Target, a signal transduction histidine kinase dimerisation/phosphoacceptor domain-containing protein from Candidatus Marinimicrobia: MNNSSKSEENSISAEEHVSFVKLAQKVSHDLNNILFPILTGSELILENQSDKELIRECASDINEAVEKAIKILNDFIAKTQSITTKRNL

Starting nanobody (VHH), numbered sequentially along the chain: QVQLQESGGGLVQAGGSLRLSCVASGRISDSTRMVWFRQAPGKERKFVAAIIGEKGYYAESVKGRFTISRDNAKNTVHLQMNSLKPEDTAVYYCHSWDRDTQDVYWGKGTQVTVSS

Structure prediction before any mutation:
Amino acid sequence: MNNSSKSEENSISAEEHVSFVKLAQKVSHDLNNILFPILTGSELILENQSDKELIRECASDINEAVEKAIKILNDFIAKTQSITTKRNL
Amino acid sequence: QVQLQESGGGLVQAGGSLRLSCVASGRISDSTRMVWFRQAPGKERKFVAAIIGEKGYYAESVKGRFTISRDNAKNTVHLQMNSLKPEDTAVYYCHSWDRDTQDVYWGKGTQVTVSS
Repeated sequence: MNNSSKSEENSISAEEHVSFVKLAQKVSHDLNNILFPILTGSELILENQSDKELIRECASDINEAVEKAIKILNDFIAKTQSITTKRNL
Repeated sequence: QVQLQESGGGLVQAGGSLRLSCVASGRISDSTRMVWFRQAPGKERKFVAAIIGEKGYYAESVKGRFTISRDNAKNTVHLQMNSLKPEDTAVYYCHSWDRDTQDVYWGKGTQVTVSS
């Protein structure tokens, strides 16, 4: 519908609002999940400081989890910037 | 995709024992890490134990009382909980991630209640 048939100030449609909320919820969920491998790796390192092989494995796990978190955030930023660009055009 | 299902929770008197199981519906491999977390009412999820290869690792609060083990043929991880205390009361969650794919999974949790 070309105009929301009633609002003179309609800046976000109901469909766009639902879509953004779903995106934000998914991003939150995915980031929270990635934080737990980081926490586990950190706990293992702190409790086993003489186990060189374990420390190397845990540090690698932490680094990979952080890289995934960065990718999730960058994808979120790109999607929100696309929404902002559409509204300004 | 991996789905995790916990079982073996229940009500037990202090000093008692329970054995939790976590069954994975996908494949557990050498790249899969399996961890138990727990969440007491009103608290954040806390690390309990992890298994890497055949070696178990534990939070200080459960060392000597809990034992984590793995049965790769059945895609199952166990947590043997002995000398249970009321402060062990929580929902226990099975958690996994795959080091190769970086996928992360949770079970729905199983309630453990330790009465005095």

All structures and binding outcomes here are predictions from modeled complexes, not measurements.

## Variant 1: R99F

R99F was predicted to weaken engagement with the target. In CDR3, R99 had lain against target D61 and formed a salt bridge with it. With phenylalanine, the binder could not be placed reliably, perhaps because an uncharged ring suits this acidic patch poorly. The starting design remained the incumbent.

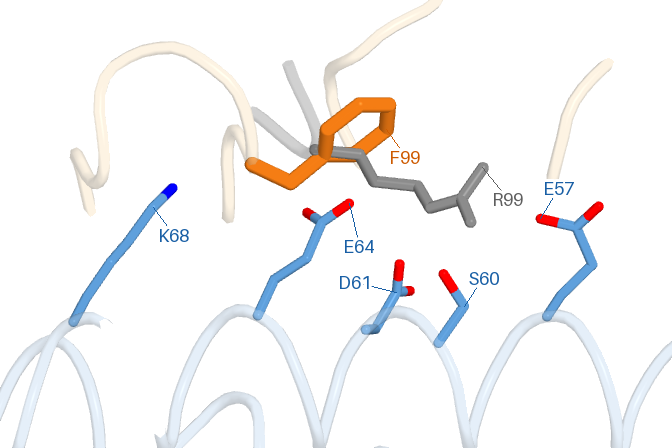
R99F near target E57, D61 and E64, with the old side chain gray, the new one orange and target residues blue. Throughout, dashed lines are the polar contacts of just the one model drawn; the text goes by what most predictions agree on, which may be fewer bonds.

## Variant 2: T101S

T101S yielded a binder predicted to grip about as firmly as the incumbent. Both side chains at this CDR3 position only grazed target K68, so the threonine methyl probably contributed little. The mutation was not kept.

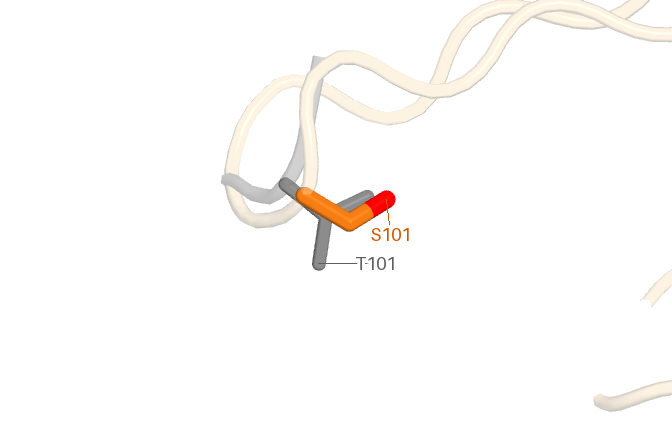
T101S, with no target residue close enough to draw.

## Variant 3: D103Q+V104A

With D103Q+V104A applied, predicted binding was maintained. In CDR3, glutamine gave up the D103 salt bridge to target K68, while alanine still reached target N33, as valine had. Neither that bridge nor the valine's bulk appeared essential. The incumbent stayed.

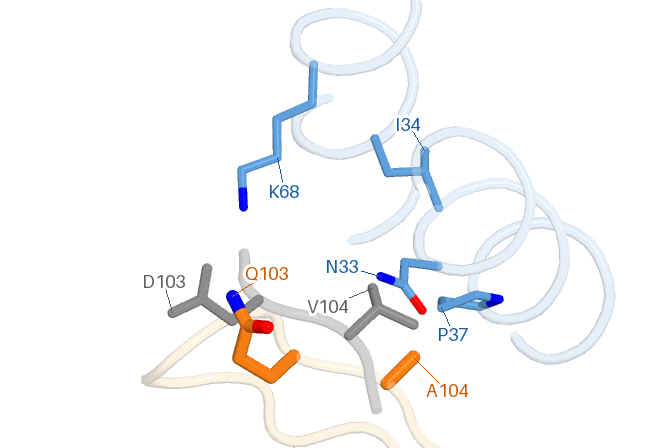
D103Q and V104A near target N33, P37 and K68.

## Variant 4: K55S+W97F

K55S+W97F was modeled as an affinity-neutral change. Serine removed the salt bridge from CDR2 residue K55 to target D51. In CDR3, F97 rested against target P37 and D61 just as tryptophan had, suggesting that a smaller ring could cover that surface. Neither mutation was adopted.

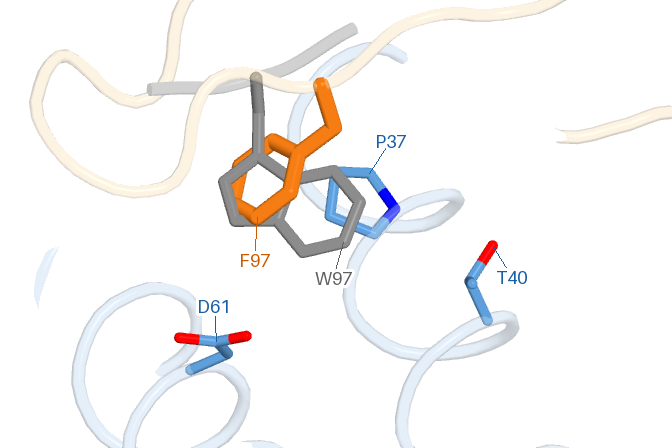
W97F near target P37, T40 and D61.

## Variant 5: H95V

In silico, the affinity of H95V was on par with the incumbent's. Valine preserved this CDR3 position's contact with target F36. Among the binder's other residues, V35 gained contact with that ring and R45 lost it. Nonpolar contact seemed sufficient at 95, and the mutation was set aside.

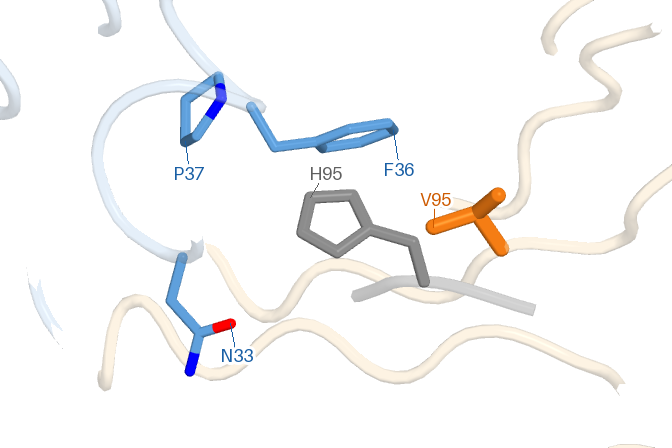
H95V near target N33, F36 and P37.

## Variant 6: Y57S

Compared with the incumbent, Y57S showed a gain in predicted affinity. The CDR2 tyrosine had covered target L44, N48 and L54. Serine instead hydrogen-bonded to N48, as did binder K55, while binder I52 gained contact with both leucines. Removing the ring may have let the loop settle closer to the target. This variant became the incumbent.

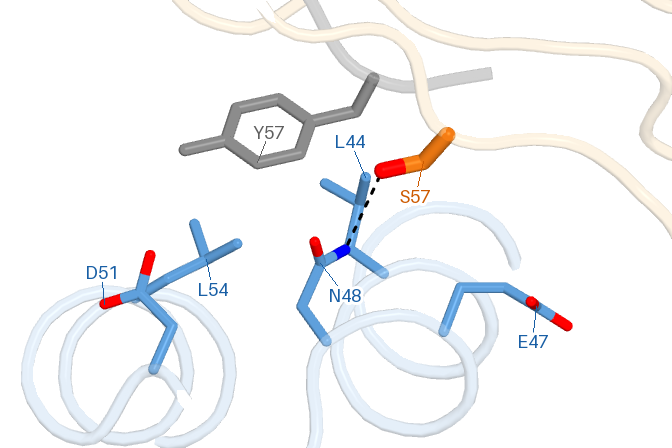
Y57S near target L44, N48 and L54.

## Variant 7: K55G+R99F

K55G+R99F was predicted to weaken engagement sharply. Binder K55 had hydrogen-bonded to target N48, and R99 had lain along target E57 and D61, pairing with the latter's charge. The variant had no dependable modeled pose. R99F had already hurt on its own, but the glycine's share could not be isolated. Both were dropped.

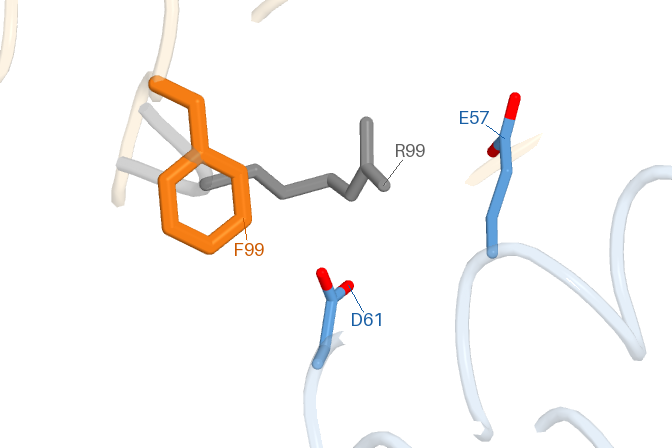
R99F near target E57 and D61, with the variant laid onto the earlier design's pose.

## Variant 8: R99K

R99K yielded a binder expected to grip less firmly than the incumbent. Lysine kept the positive charge but only brushed target D61 and E64, losing the salt bridge and the contact with target E57. Charge alone was apparently insufficient, and arginine's reach and broad guanidinium group probably mattered. R99 stayed.

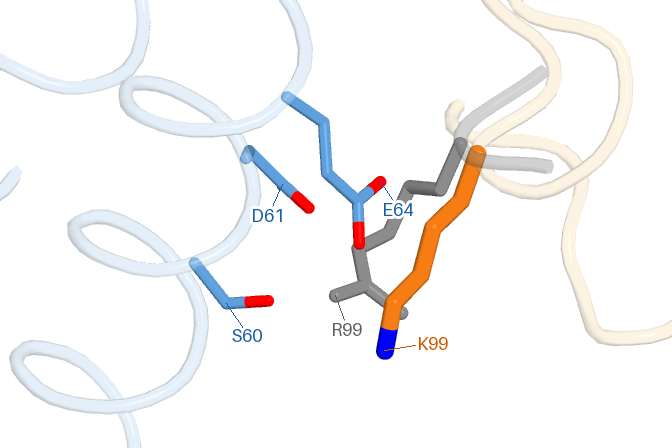
R99K near target S60, D61 and E64, with the old binder laid onto the new pose.

## Variant 9: K55R

With K55R applied, predicted binding was enhanced. Lysine's hydrogen bond to target N48 gave way to an arginine salt bridge with target D51 and contact with L54. Binder G56 now bonded to N48 through its backbone, and S57 let go of it.

In CDR1, R33 traded its salt bridge with target E57 for contact with L44 and a hydrogen bond to the P37 backbone. The gain may have come from this wider adjustment as much as from the new bridge. K55R was carried forward.

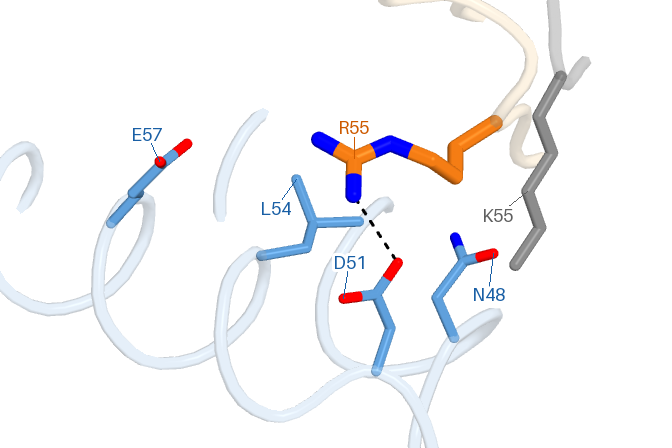
K55R near target N48, D51 and L54.

## Variant 10: R55G+R99I

R55G+R99I was modeled as a strongly affinity-reducing change. It removed the arginines that paired with target D51 and D61, and no trustworthy pose emerged. The loss fitted the earlier replacements of binder R99, although the two mutations could not be separated. The incumbent was retained.

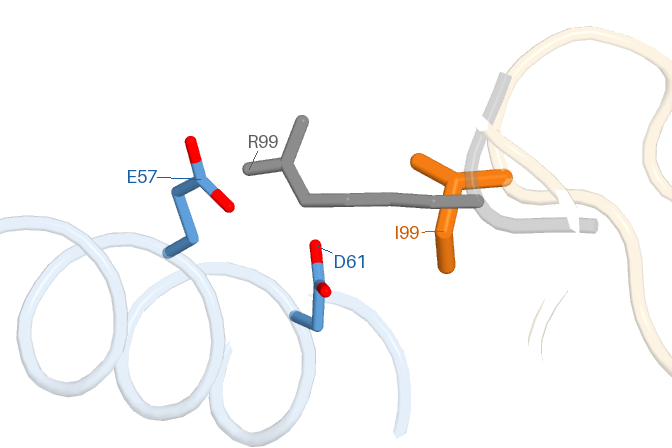
R99I near target E57 and D61, with the variant laid onto the earlier design's pose.

## Variant 11: R33S+I52V

In silico, the affinity of R33S+I52V declined relative to the incumbent's. Binder R33 had linked three target sites: the P37 backbone, L44 and the D61 carboxylate. Serine only skimmed target T40 and L44, and the shorter valine at 52 loosened its own contact with L44. Either shortening could explain the loss, and neither was kept.

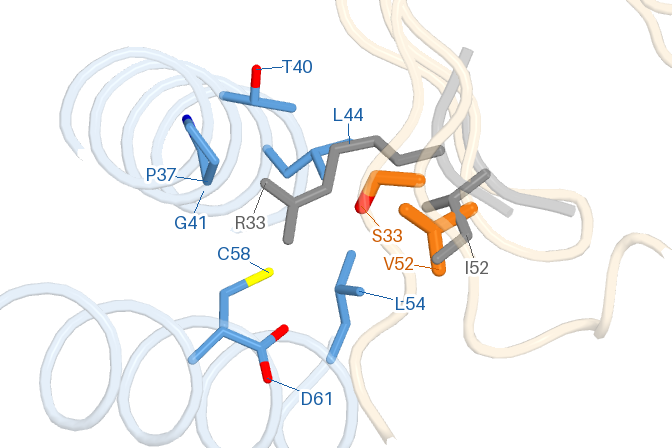
R33S and I52V near target P37, T40, L44 and D61.

## Variant 12: R55S+V104A

Compared with the incumbent, R55S+V104A showed a gain in predicted affinity. Serine surrendered the salt bridge to target D51 and the close contact with L54, while alanine sat only lightly against target N33. Binder Q102 gained a hydrogen bond to target E64, but the contacts did not clearly explain the improvement. The pair entered the incumbent together.

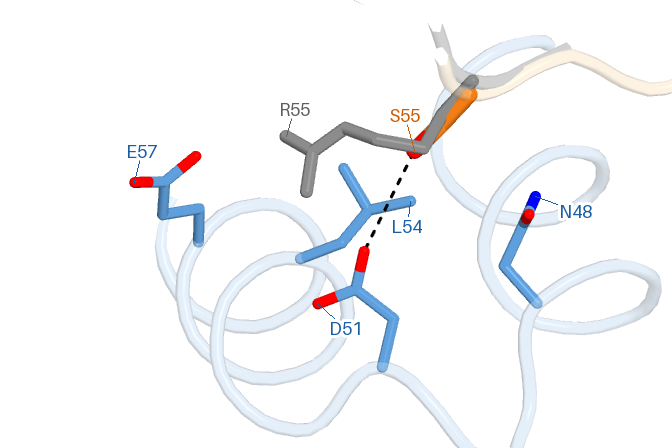
R55S near target N48, D51 and L54.

## Variant 13: D30E+S55R

Predicted engagement remained steady with D30E+S55R. Neither acid at CDR1 position 30 made lasting contact with the target. Arginine at 55 restored the salt bridge to target D51 and the contact with L54 without a net benefit, suggesting that these were optional in this background. The incumbent kept D30 and S55.

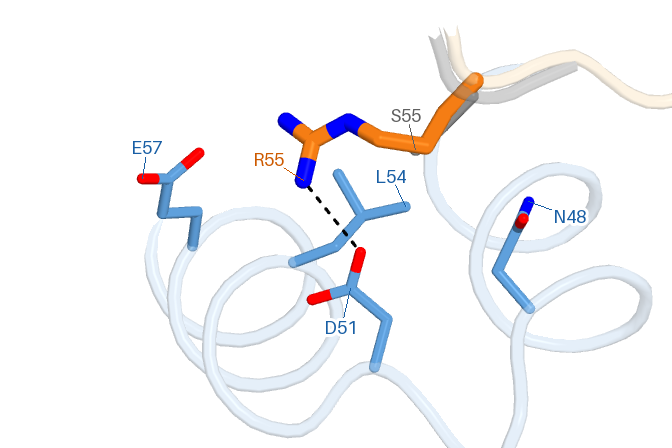
S55R near target N48, D51 and L54.

## Variant 14: I52Y+G56L

I52Y+G56L yielded a binder predicted to grip more firmly than the incumbent. In CDR2, isoleucine had contacted only target L44, whereas tyrosine spanned L44 and L54 and hydrogen-bonded to target E57. A ring with a polar tip plausibly suits two leucines bordered by an acid. L56 retained glycine's backbone hydrogen bond to target N48. The new contacts pointed to Y52, but neither mutation was tested alone. Both were carried forward.

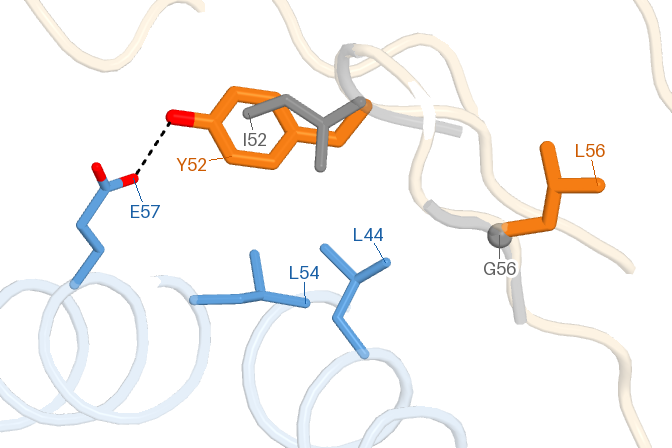
I52Y and G56L near target L44, L54 and E57.

## Variant 15: S57N+Y58I

With S57N+Y58I applied, predicted binding was greatly reduced. Binder S57 had by now nestled against target E43, L44 and E47, hydrogen-bonding to the E43 backbone. Asparagine kept that bond and added another to E43, but lost contact with L44. Isoleucine at 58 lost tyrosine's faint contact with E47. These modest changes did not account for so large a drop. The pair was discarded.

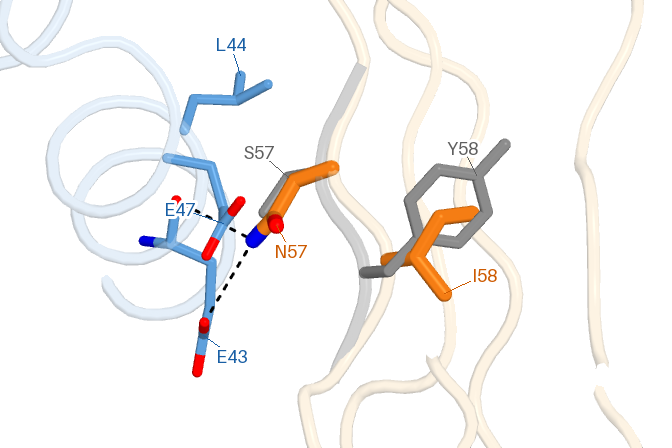
S57N and Y58I near target E43, L44 and E47.

## Variant 16: Y58A

Y58A was modeled as affinity-neutral. Like tyrosine, alanine at this CDR2 position made only glancing contact with target E47. The ring therefore seemed dispensable, which suggested that the previous loss came from asparagine at 57, the branched isoleucine at 58, or their combination. The incumbent stood.

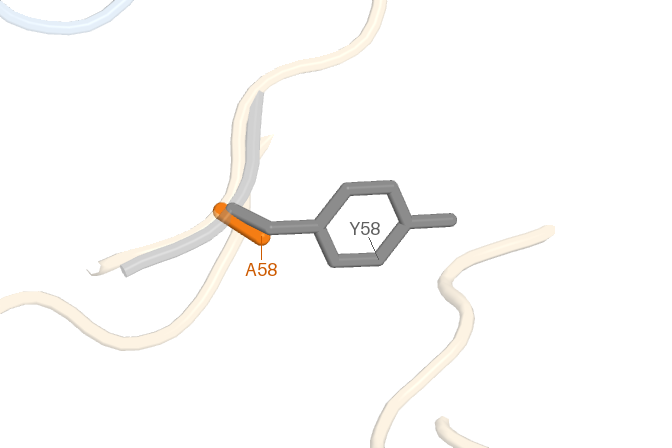
Y58A, with no target residue close enough to draw.

## Final design and what the predictions favor

The best design was variant 14, carrying I52Y+K55S+G56L+Y57S+V104A relative to the start. Its predicted binding was far better than the starting design's, and its interface was modeled with confidence.

Final sequence: QVQLQESGGGLVQAGGSLRLSCVASGRISDSTRMVWFRQAPGKERKFVAAIYGESLSYAESVKGRFTISRDNAKNTVHLQMNSLKPEDTAVYYCHSWDRDTQDAYWGKGTQVTVSS

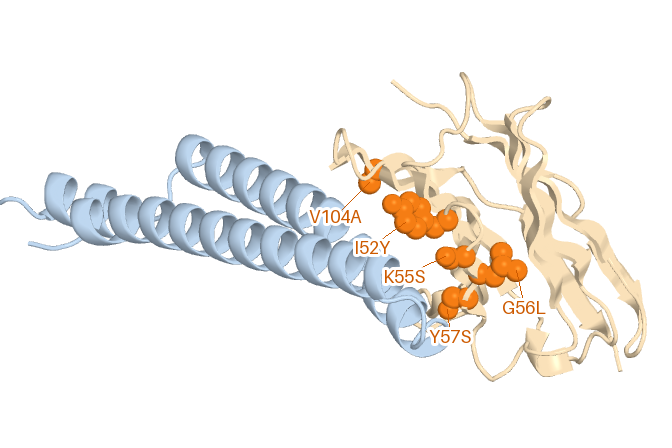
The whole final complex, with the target pale blue, the binder pale orange and side chains that differ from the start as orange spheres.

The predictions favor arginine at binder position 99, facing the acidic helix surface at target E57 and D61. Every variant that replaced it lost predicted affinity, even with lysine. They also favor keeping binder R33, which shared D61 and reached target P37 and L44, though it was only changed as part of a pair.

In CDR2, they favor tyrosine at 52 over target L44 and L54, introduced together with leucine at 56, whose backbone bonded to target N48. A small serine at 57 fitted beside the target's E43 to E47 stretch. Position 55 accepted serine or arginine, so a salt bridge to target D51 appeared optional.

The remaining interface was largely nonpolar. Binder F37, R45 and W106 surrounded target F36, binder V35 met T40, and binder F47 met L39 and E43. Binder K63 paired with target E47, and Q102 hydrogen-bonded to target E64 and K68. None of these binder positions was varied. Binder H95 and W97 covered target P37, and earlier variants had tolerated valine and phenylalanine there, respectively.

The predictions argue against replacing R99, shortening 33 and 52 together, restoring the bulky tyrosine at 57, or combining asparagine at 57 with isoleucine at 58.